# Mutating a nanobody against a LuxR-type regulator

The starting design is a 121-residue nanobody with no dependable placement on its target, a LuxR C-terminal-related transcriptional regulator from Cytophagales (possibly just one domain). All structures and outcomes here are computed predictions, untested by experiment.

Target: MRKIKEEVVLTSREKEVLGLILKEFTAREIADKLFIAQSTVETHRKNLIHKTGVRNTMGLVKYGVEHGF

Starting nanobody: QVQLVESGGGSVQAGGSLRLSCAASGYTDSIASMAWFRQAPGKGDERVAVIRIATGYTNYADSVKGRFTISQDNAKNTVYLQMNSLKPEDTALYYCASYDYDNREREYDNWGQGTQVTVSS

Folding the sequences together gives this model.
């Protein structure tokens, strides 16, 4: 049976946010570190969940560890 | 284990519409993503449309944007592909595929048998 790898394309900012989530920073802390609004961080988190296909933030952490972030 | 069964293929004139269905059965609770792929004569597989089951996020190949819509009916474990404004170039064998949340490589590894769509000019 064929296997075709899903294409997940993350923006540079989404990659930065994911890396900081894996370091256990809060959304407010991430916003401070990146000089962006907290609402923008939450938008990136939502987009990360959507693009990677995980169910929630716990799944996003698992995704990041598995993919070397 | 997930089984996928496509239906709804057929022949239609250019400009027409078809609706494909993909019914999933078995251990469907763990499905992360479902997608429609197509294989035209002499070509490899083309990813046509994707839906993330938990969130409803969708994505489309540029060639079908604005003409095709992927959707889901959660109660029936079924994904649809509404194909409008069909062109002869859309002629292909259409496959439904999925992968589960535990697939670390995120590879579509569950496939239906395919359903033929033929668009005549």
């Amino acid at each position: 049976m064929r296997k075709i790898k899903e294409e997940v394309v993350l923006t540079s900012r989404e990659k930065e946010v994911l890396g900081l989530i894996l370091k256990e920073f809060t959304a407010r802390e991430i916003a401070d570190k990146l000089f962006i609004a907290q609402s923008t961080v939450e938008t990136h988190r939502k987009n990360l969940i959507h693009k990677t296909g995980v169910r929630n933030t716990m799944g996003l952490v698992k995704y990041g560890v598995e993919h070397g972030f | 284990q997930v089984q996928l069964v496509e239906s709804g293929g057929g022949s239609v004139q250019a400009g027409g519409s078809l609706r494909l269905s993909c019914a999933a059965s078995g251990y469907t609770d763990s499905i992360a993503s479902m997608a429609w792929f197509r294989q035209a004569p002499g070509k490899g597989d083309e990813r046509v449309a994707v839906i993330r089951i938990a969130t409803g996020y969708t994505n489309y190949a540029d060639s079908v944007k604005g003409r095709f819509t992927i959707s889901q009916d959660n109660a029936k474990n079924t994904v649809y592909l509404q194909m409008n404004s069909l062109k002869p170039e859309d002629t292909a064998l259409y496959y439904c595929a999925s992968y589960d949340y535990d697939n670390r490589e995120r590879e579509y590894d569950n496939w239906g048998q395919g359903t033929q769509v033929t668009v005549s000019s």

Numbering is sequential along each chain, with no antibody scheme. Each variant is built on and compared with the current lead, initially the starting design.

## Y101R

Y101R, in CDR3, leaves the nanobody a weaker predicted binder and is dropped. Neither version docks convincingly, so contacts cannot explain the cost of trading a ring for a positive charge.

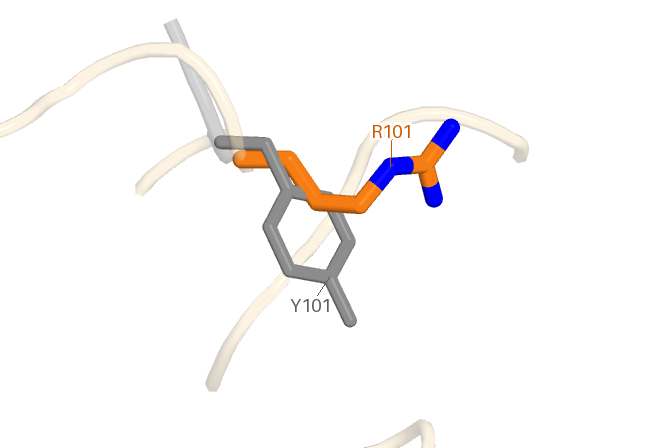
Y101R with the old binder overlaid on the new pose, old side chain gray and new orange; target residues, blue elsewhere, are too distant to draw. Dashes in these pictures mark polar contacts in a single prediction; the description keeps to bonds found in a majority of the models.

## Y57L, Y101G and R106Y

Y57L in CDR2, with Y101G and R106Y in CDR3, makes modelled binding worse, so the starting design stays. Glycine could loosen the loop, but with placement still uncertain, that is speculation.

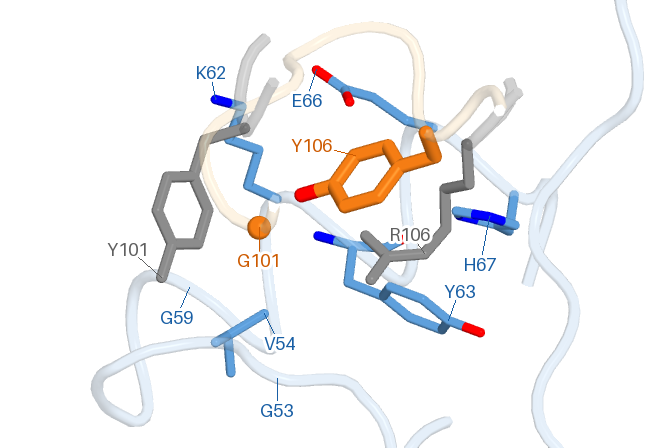
R106Y and Y101G with target residues including Val54, Lys62 and Tyr63.

## E107I

The CDR3 mutation E107I has no net effect on predicted binding and is not kept. Replacing this acid with a hydrophobic side chain leaves the docking unresolved.

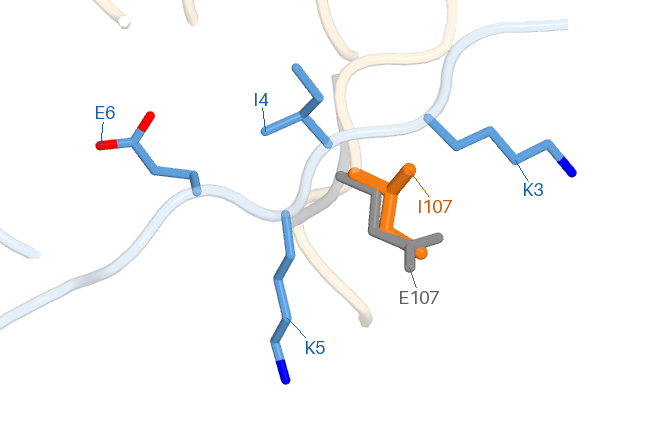
E107I with target Lys3, Ile4, Lys5 and Glu6.

## R104V, E105T and R106Q

The R104V, E105T and R106Q variant is expected to bind more strongly and becomes the current lead. With these CDR3 charges gone, the nanobody takes up a defined position.

Binder Val104 rests against Lys62 and Glu66 on a target helix, and binder Thr105 also meets Glu66. Binder Gln106 lies against target Tyr63, pairs backbones with Glu6 and hydrogen-bonds to the backbone of Thr52. Smaller, neutral side chains may let the loop approach the helix, though no single mutation can take the credit.

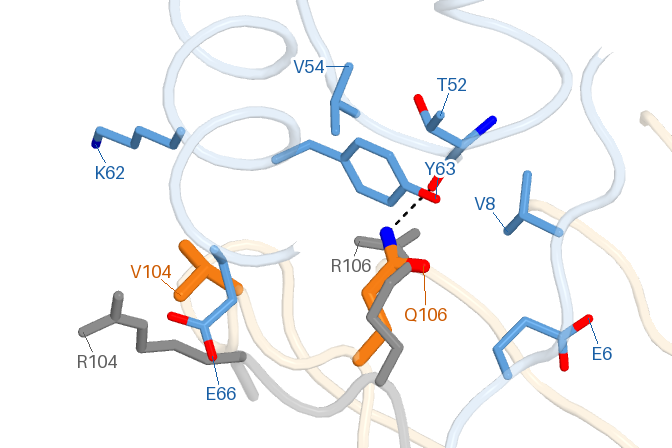
R106Q and R104V with target residues including Glu6, Lys62, Tyr63 and Glu66.

## Y101R, T105E and Q106L

Together, Y101R, T105E and Q106L leave a weaker predicted binder and are discarded. The defined pose disappears. Binder Tyr101 had rested on target Val54 and Arg55, and Thr105 on target Glu66, so the new arginine and glutamate could each face a like charge. Their effects cannot be separated from the loss of Gln106.

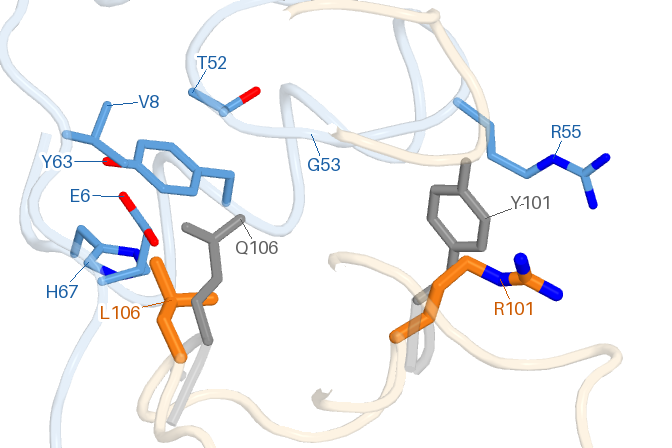
Q106L and Y101R with target residues including Glu6, Arg55 and Tyr63.

## Y99R and Q106L

Y99R and Q106L make the nanobody bind better in the prediction, and both carry forward. In CDR3, Tyr99 simply leaned on target Glu6. Arg99 adds a salt bridge to it and hydrogen bonds to the target backbone at Thr52 and Gly53.

Binder Leu106 gives up glutamine's hydrogen bond to target Thr52 but keeps the backbone pairing with Glu6, and it touches Val8 as well as Tyr63. Binder Ser33 gains a hydrogen bond to Glu6, while framework Arg47 moves its salt bridge from target Glu6 to Glu7. Charge pairing and hydrophobic packing may both contribute, and leucine is evidently acceptable at 106.

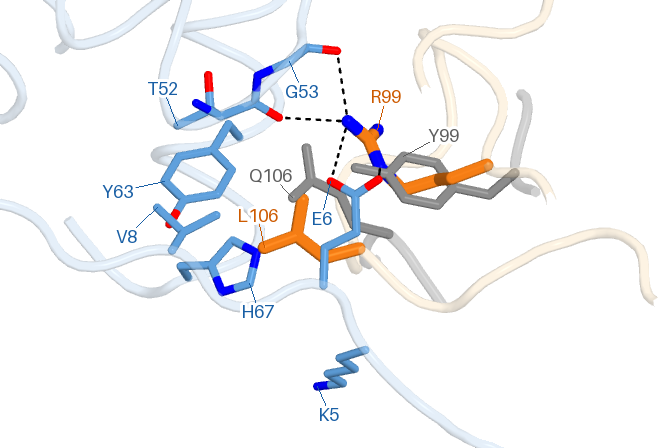
Q106L and Y99R with target residues including Glu6, Val8, Thr52 and Tyr63.

## A32F

A32F brings a large gain in predicted binding and joins the current lead. In CDR1, Ala32 only grazes target Gly53, whereas phenylalanine spreads across His50, Thr52 and Gly53, where a helix ends. The ring plausibly covers surface that a methyl group cannot reach.

Binder Asp102 also engages target Gly53 and Arg55, while binder Asp29 and Arg52 lose hydrogen bonds. Some of the benefit may therefore come from the loops resettling.

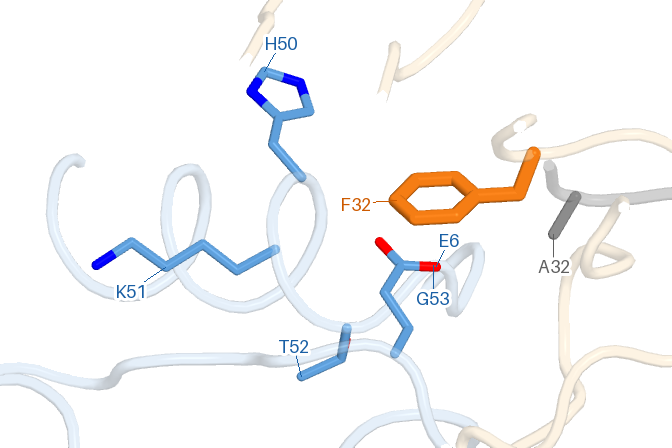
A32F with target Glu6, His50, Lys51, Thr52 and Gly53.

## S33R

The S33R variant is predicted to bind far less strongly, so serine stays. Its hydrogen bond to target Glu6 becomes a salt bridge, which sounds attractive, but neighbouring binder Phe32 loses contact with target His50 and Thr52. Binder Arg52 and Arg99 already pair with Glu6, so another arginine probably crowds the site.

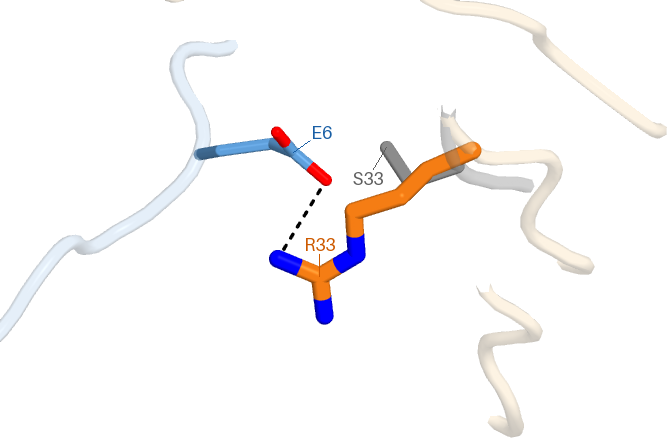
S33R with target Glu6.

## F32L, V104R and L106R

F32L, V104R and L106R leave a much weaker predicted binder and are rejected. The nanobody no longer docks reliably. In the current lead, Val104 and Leu106 both lie against target Tyr63, with Leu106 also on Val8. Arginines likely suit that nonpolar patch poorly, although losing the Phe32 ring could matter too.

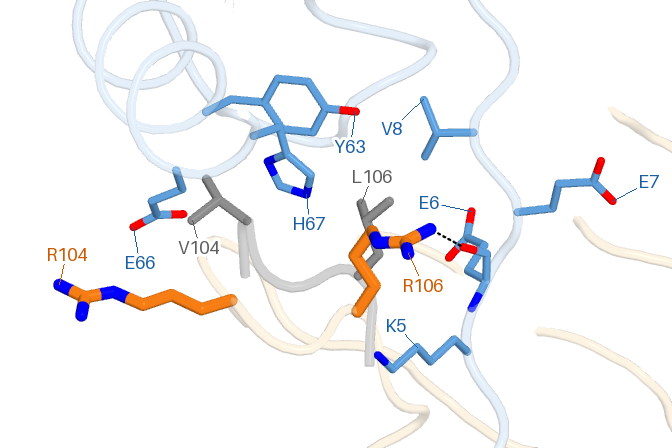
L106R and V104R with target residues including Val8, Tyr63 and Glu66.

## F32H, V104E and T105D

F32H, V104E and T105D make computed binding far worse, and none is kept. Placement again becomes uncertain. Binder positions 104 and 105 lie near target Glu66, which could repel both new acids, while histidine is a more polar substitute for the ring covering target His50 and Thr52.

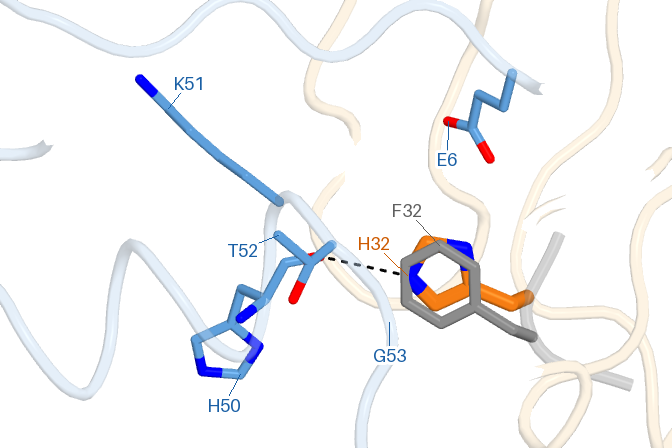
F32H with target residues including His50, Thr52 and Gly53.

## R99F

After R99F, predicted binding is severely impaired, so arginine remains. Phenylalanine can supply neither the salt bridge to target Glu6 nor the hydrogen bond to Thr52's backbone, and no clear pose survives. Tyrosine here did allow docking earlier, so lost polar bonding is a likelier cause than ring size alone.

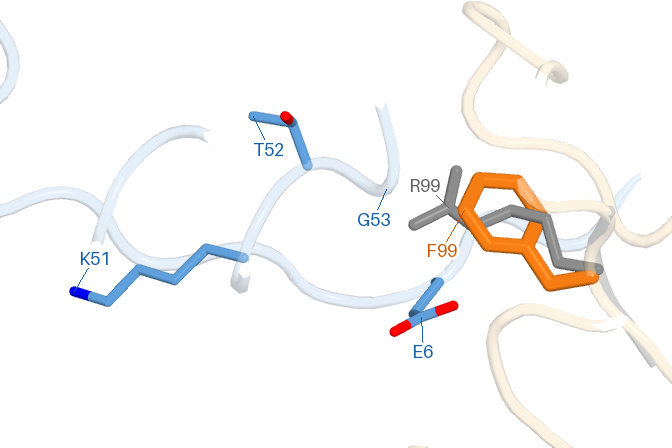
R99F laid onto the earlier design's pose, with target Glu6, Lys51, Thr52 and Gly53.

## D102Y and V104R

The D102Y and V104R variant is expected to bind much more weakly and is set aside. Binder Tyr102 keeps the backbone pairing with target Gly53 but loses aspartate's salt bridge and hydrogen bond to Arg55. Binder Arg104 gains a salt bridge to target Glu66, yet sits close to positively charged Lys62. Either the lost attraction or the added repulsion could be responsible.

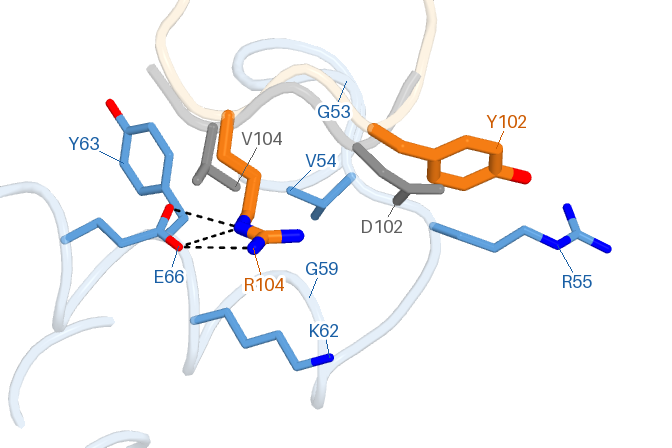
V104R and D102Y with target residues including Arg55, Lys62 and Glu66.

## V50Y and R52H

V50Y and R52H, both in CDR2, leave a far weaker modelled binder and are dropped. Binder Tyr50 hydrogen-bonds to target Glu6, which valine hardly reached, while His52 loses arginine's salt bridge to it. Binder Phe32 also slips off target Thr52, and binder Arg47 loses contacts with Lys5 and Glu7. Extra bulk beside Glu6 may be disturbing the surrounding fit.

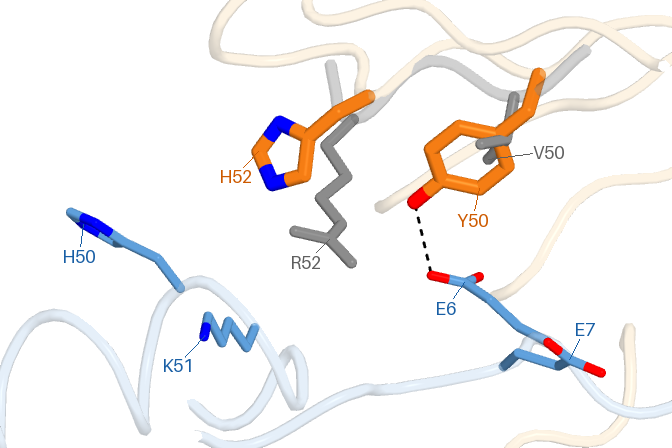
R52H and V50Y with target Glu6, Glu7, His50 and Lys51.

## Y101Q

Y101Q makes little difference to predicted binding, and tyrosine stays. The ring lay against target Gly53 and Arg55; glutamine still touches Arg55 and hydrogen-bonds to Gly53's backbone. An aromatic side chain seems optional here.

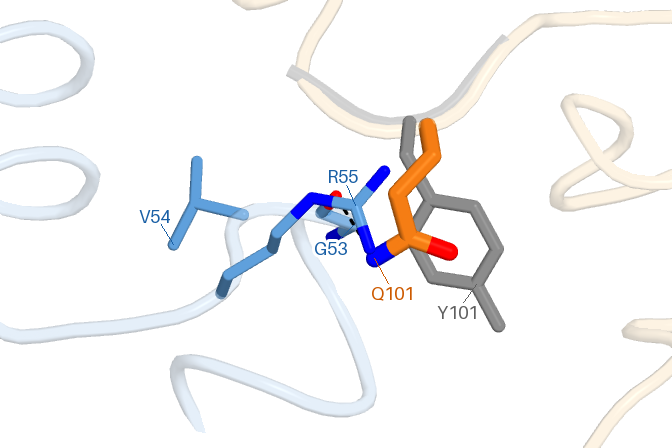
Y101Q with target Gly53, Val54 and Arg55.

## V104I

With V104I, computed binding is essentially unchanged, so valine is retained. Isoleucine keeps the packing against target Lys62, Tyr63 and Glu66 and the backbone hydrogen bond to His67. The extra carbon apparently fits without adding much.

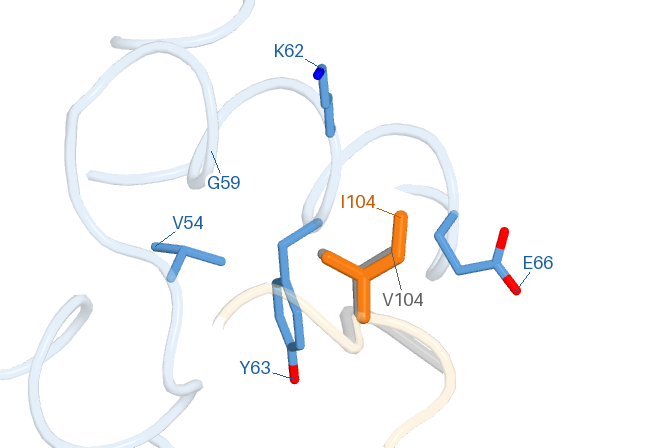
V104I with target residues including Lys62, Tyr63 and Glu66.

## Y101R and E107Y

The Y101R and E107Y variant is predicted to bind about as strongly and is not adopted. Binder Arg101 still touches target Arg55 but brings like charges together. Binder Tyr107 covers target Lys3, Ile4 and Lys5, where glutamate met only Lys5. The effects may cancel, or both may be small.

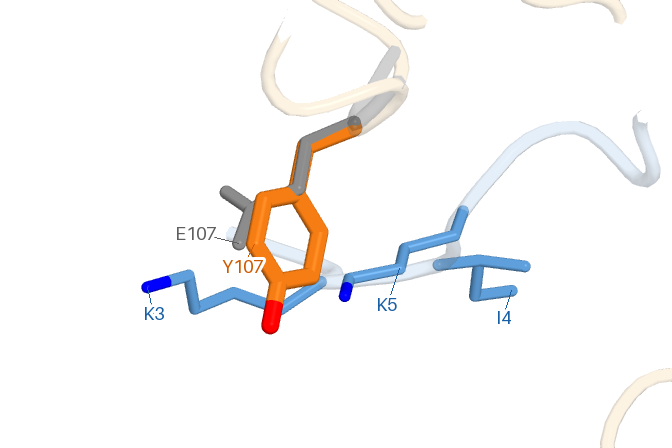
E107Y with target Lys3, Ile4 and Lys5.

## R52H

R52H alone leaves an equally good predicted binder, and the current lead stands. A hydrogen bond to target Glu6 replaces the salt bridge and seems sufficient. This points to V50Y, alone or in combination, as the source of the earlier pair's large loss.

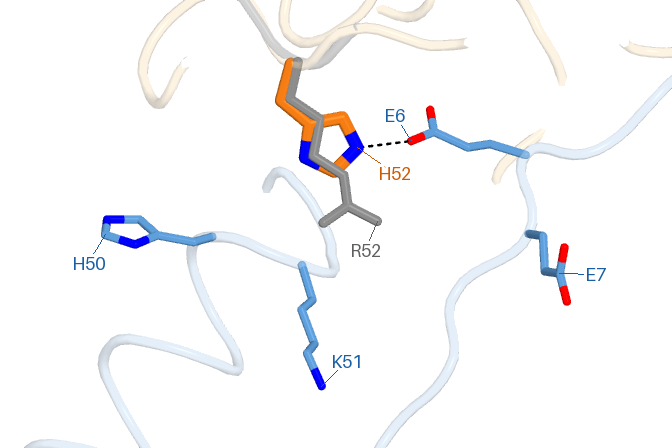
R52H with target Glu6, Glu7, His50 and Lys51.

## The resulting design

The best design carries A32F, Y99R, R104V, E105T and R106L. It has a confidently modelled interface and far better predicted binding than the start.

Final nanobody: QVQLVESGGGSVQAGGSLRLSCAASGYTDSIFSMAWFRQAPGKGDERVAVIRIATGYTNYADSVKGRFTISQDNAKNTVYLQMNSLKPEDTALYYCASRDYDNVTLEYDNWGQGTQVTVSS

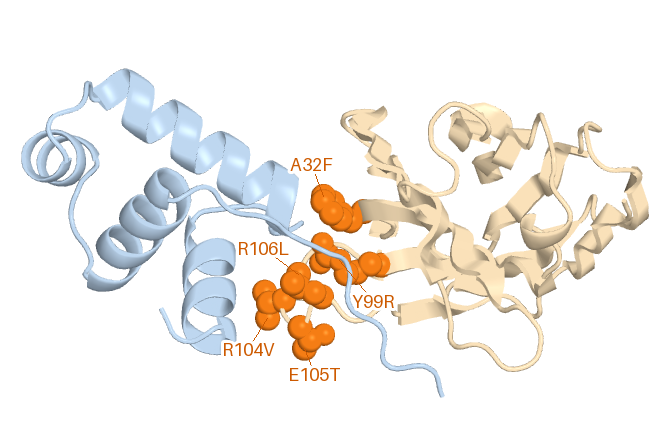
The final complex, target pale blue and binder pale orange, with side chains that differ from the start as orange spheres.

## What this target wants

The predictions favor a binder that holds both the target's N-terminal segment and its adjacent helices. Framework Phe37, Asp45, Tyr95 and Trp111 gather around target Arg2 and Ile4, while CDR3 Leu106 and Tyr108 pair backbones with target Glu6 and Ile4.

On the binder, they favor phenylalanine at 32 to cover the helix end, arginine at 99 to meet target Glu6, and a small polar residue at 33. Valine or isoleucine suits 104. Aspartate at 102 facing target Arg55, neutral threonine at 105 and leucine at 106 also look useful, though these were only changed alongside other mutations. Positions 52, 101 and 107 tolerate some variation.

The predictions argue against bulk at binder positions 33 and probably 50, and against charges at 104 through 106. A new salt bridge is no guarantee of better predicted binding when it disturbs nearby packing or brings like charges together.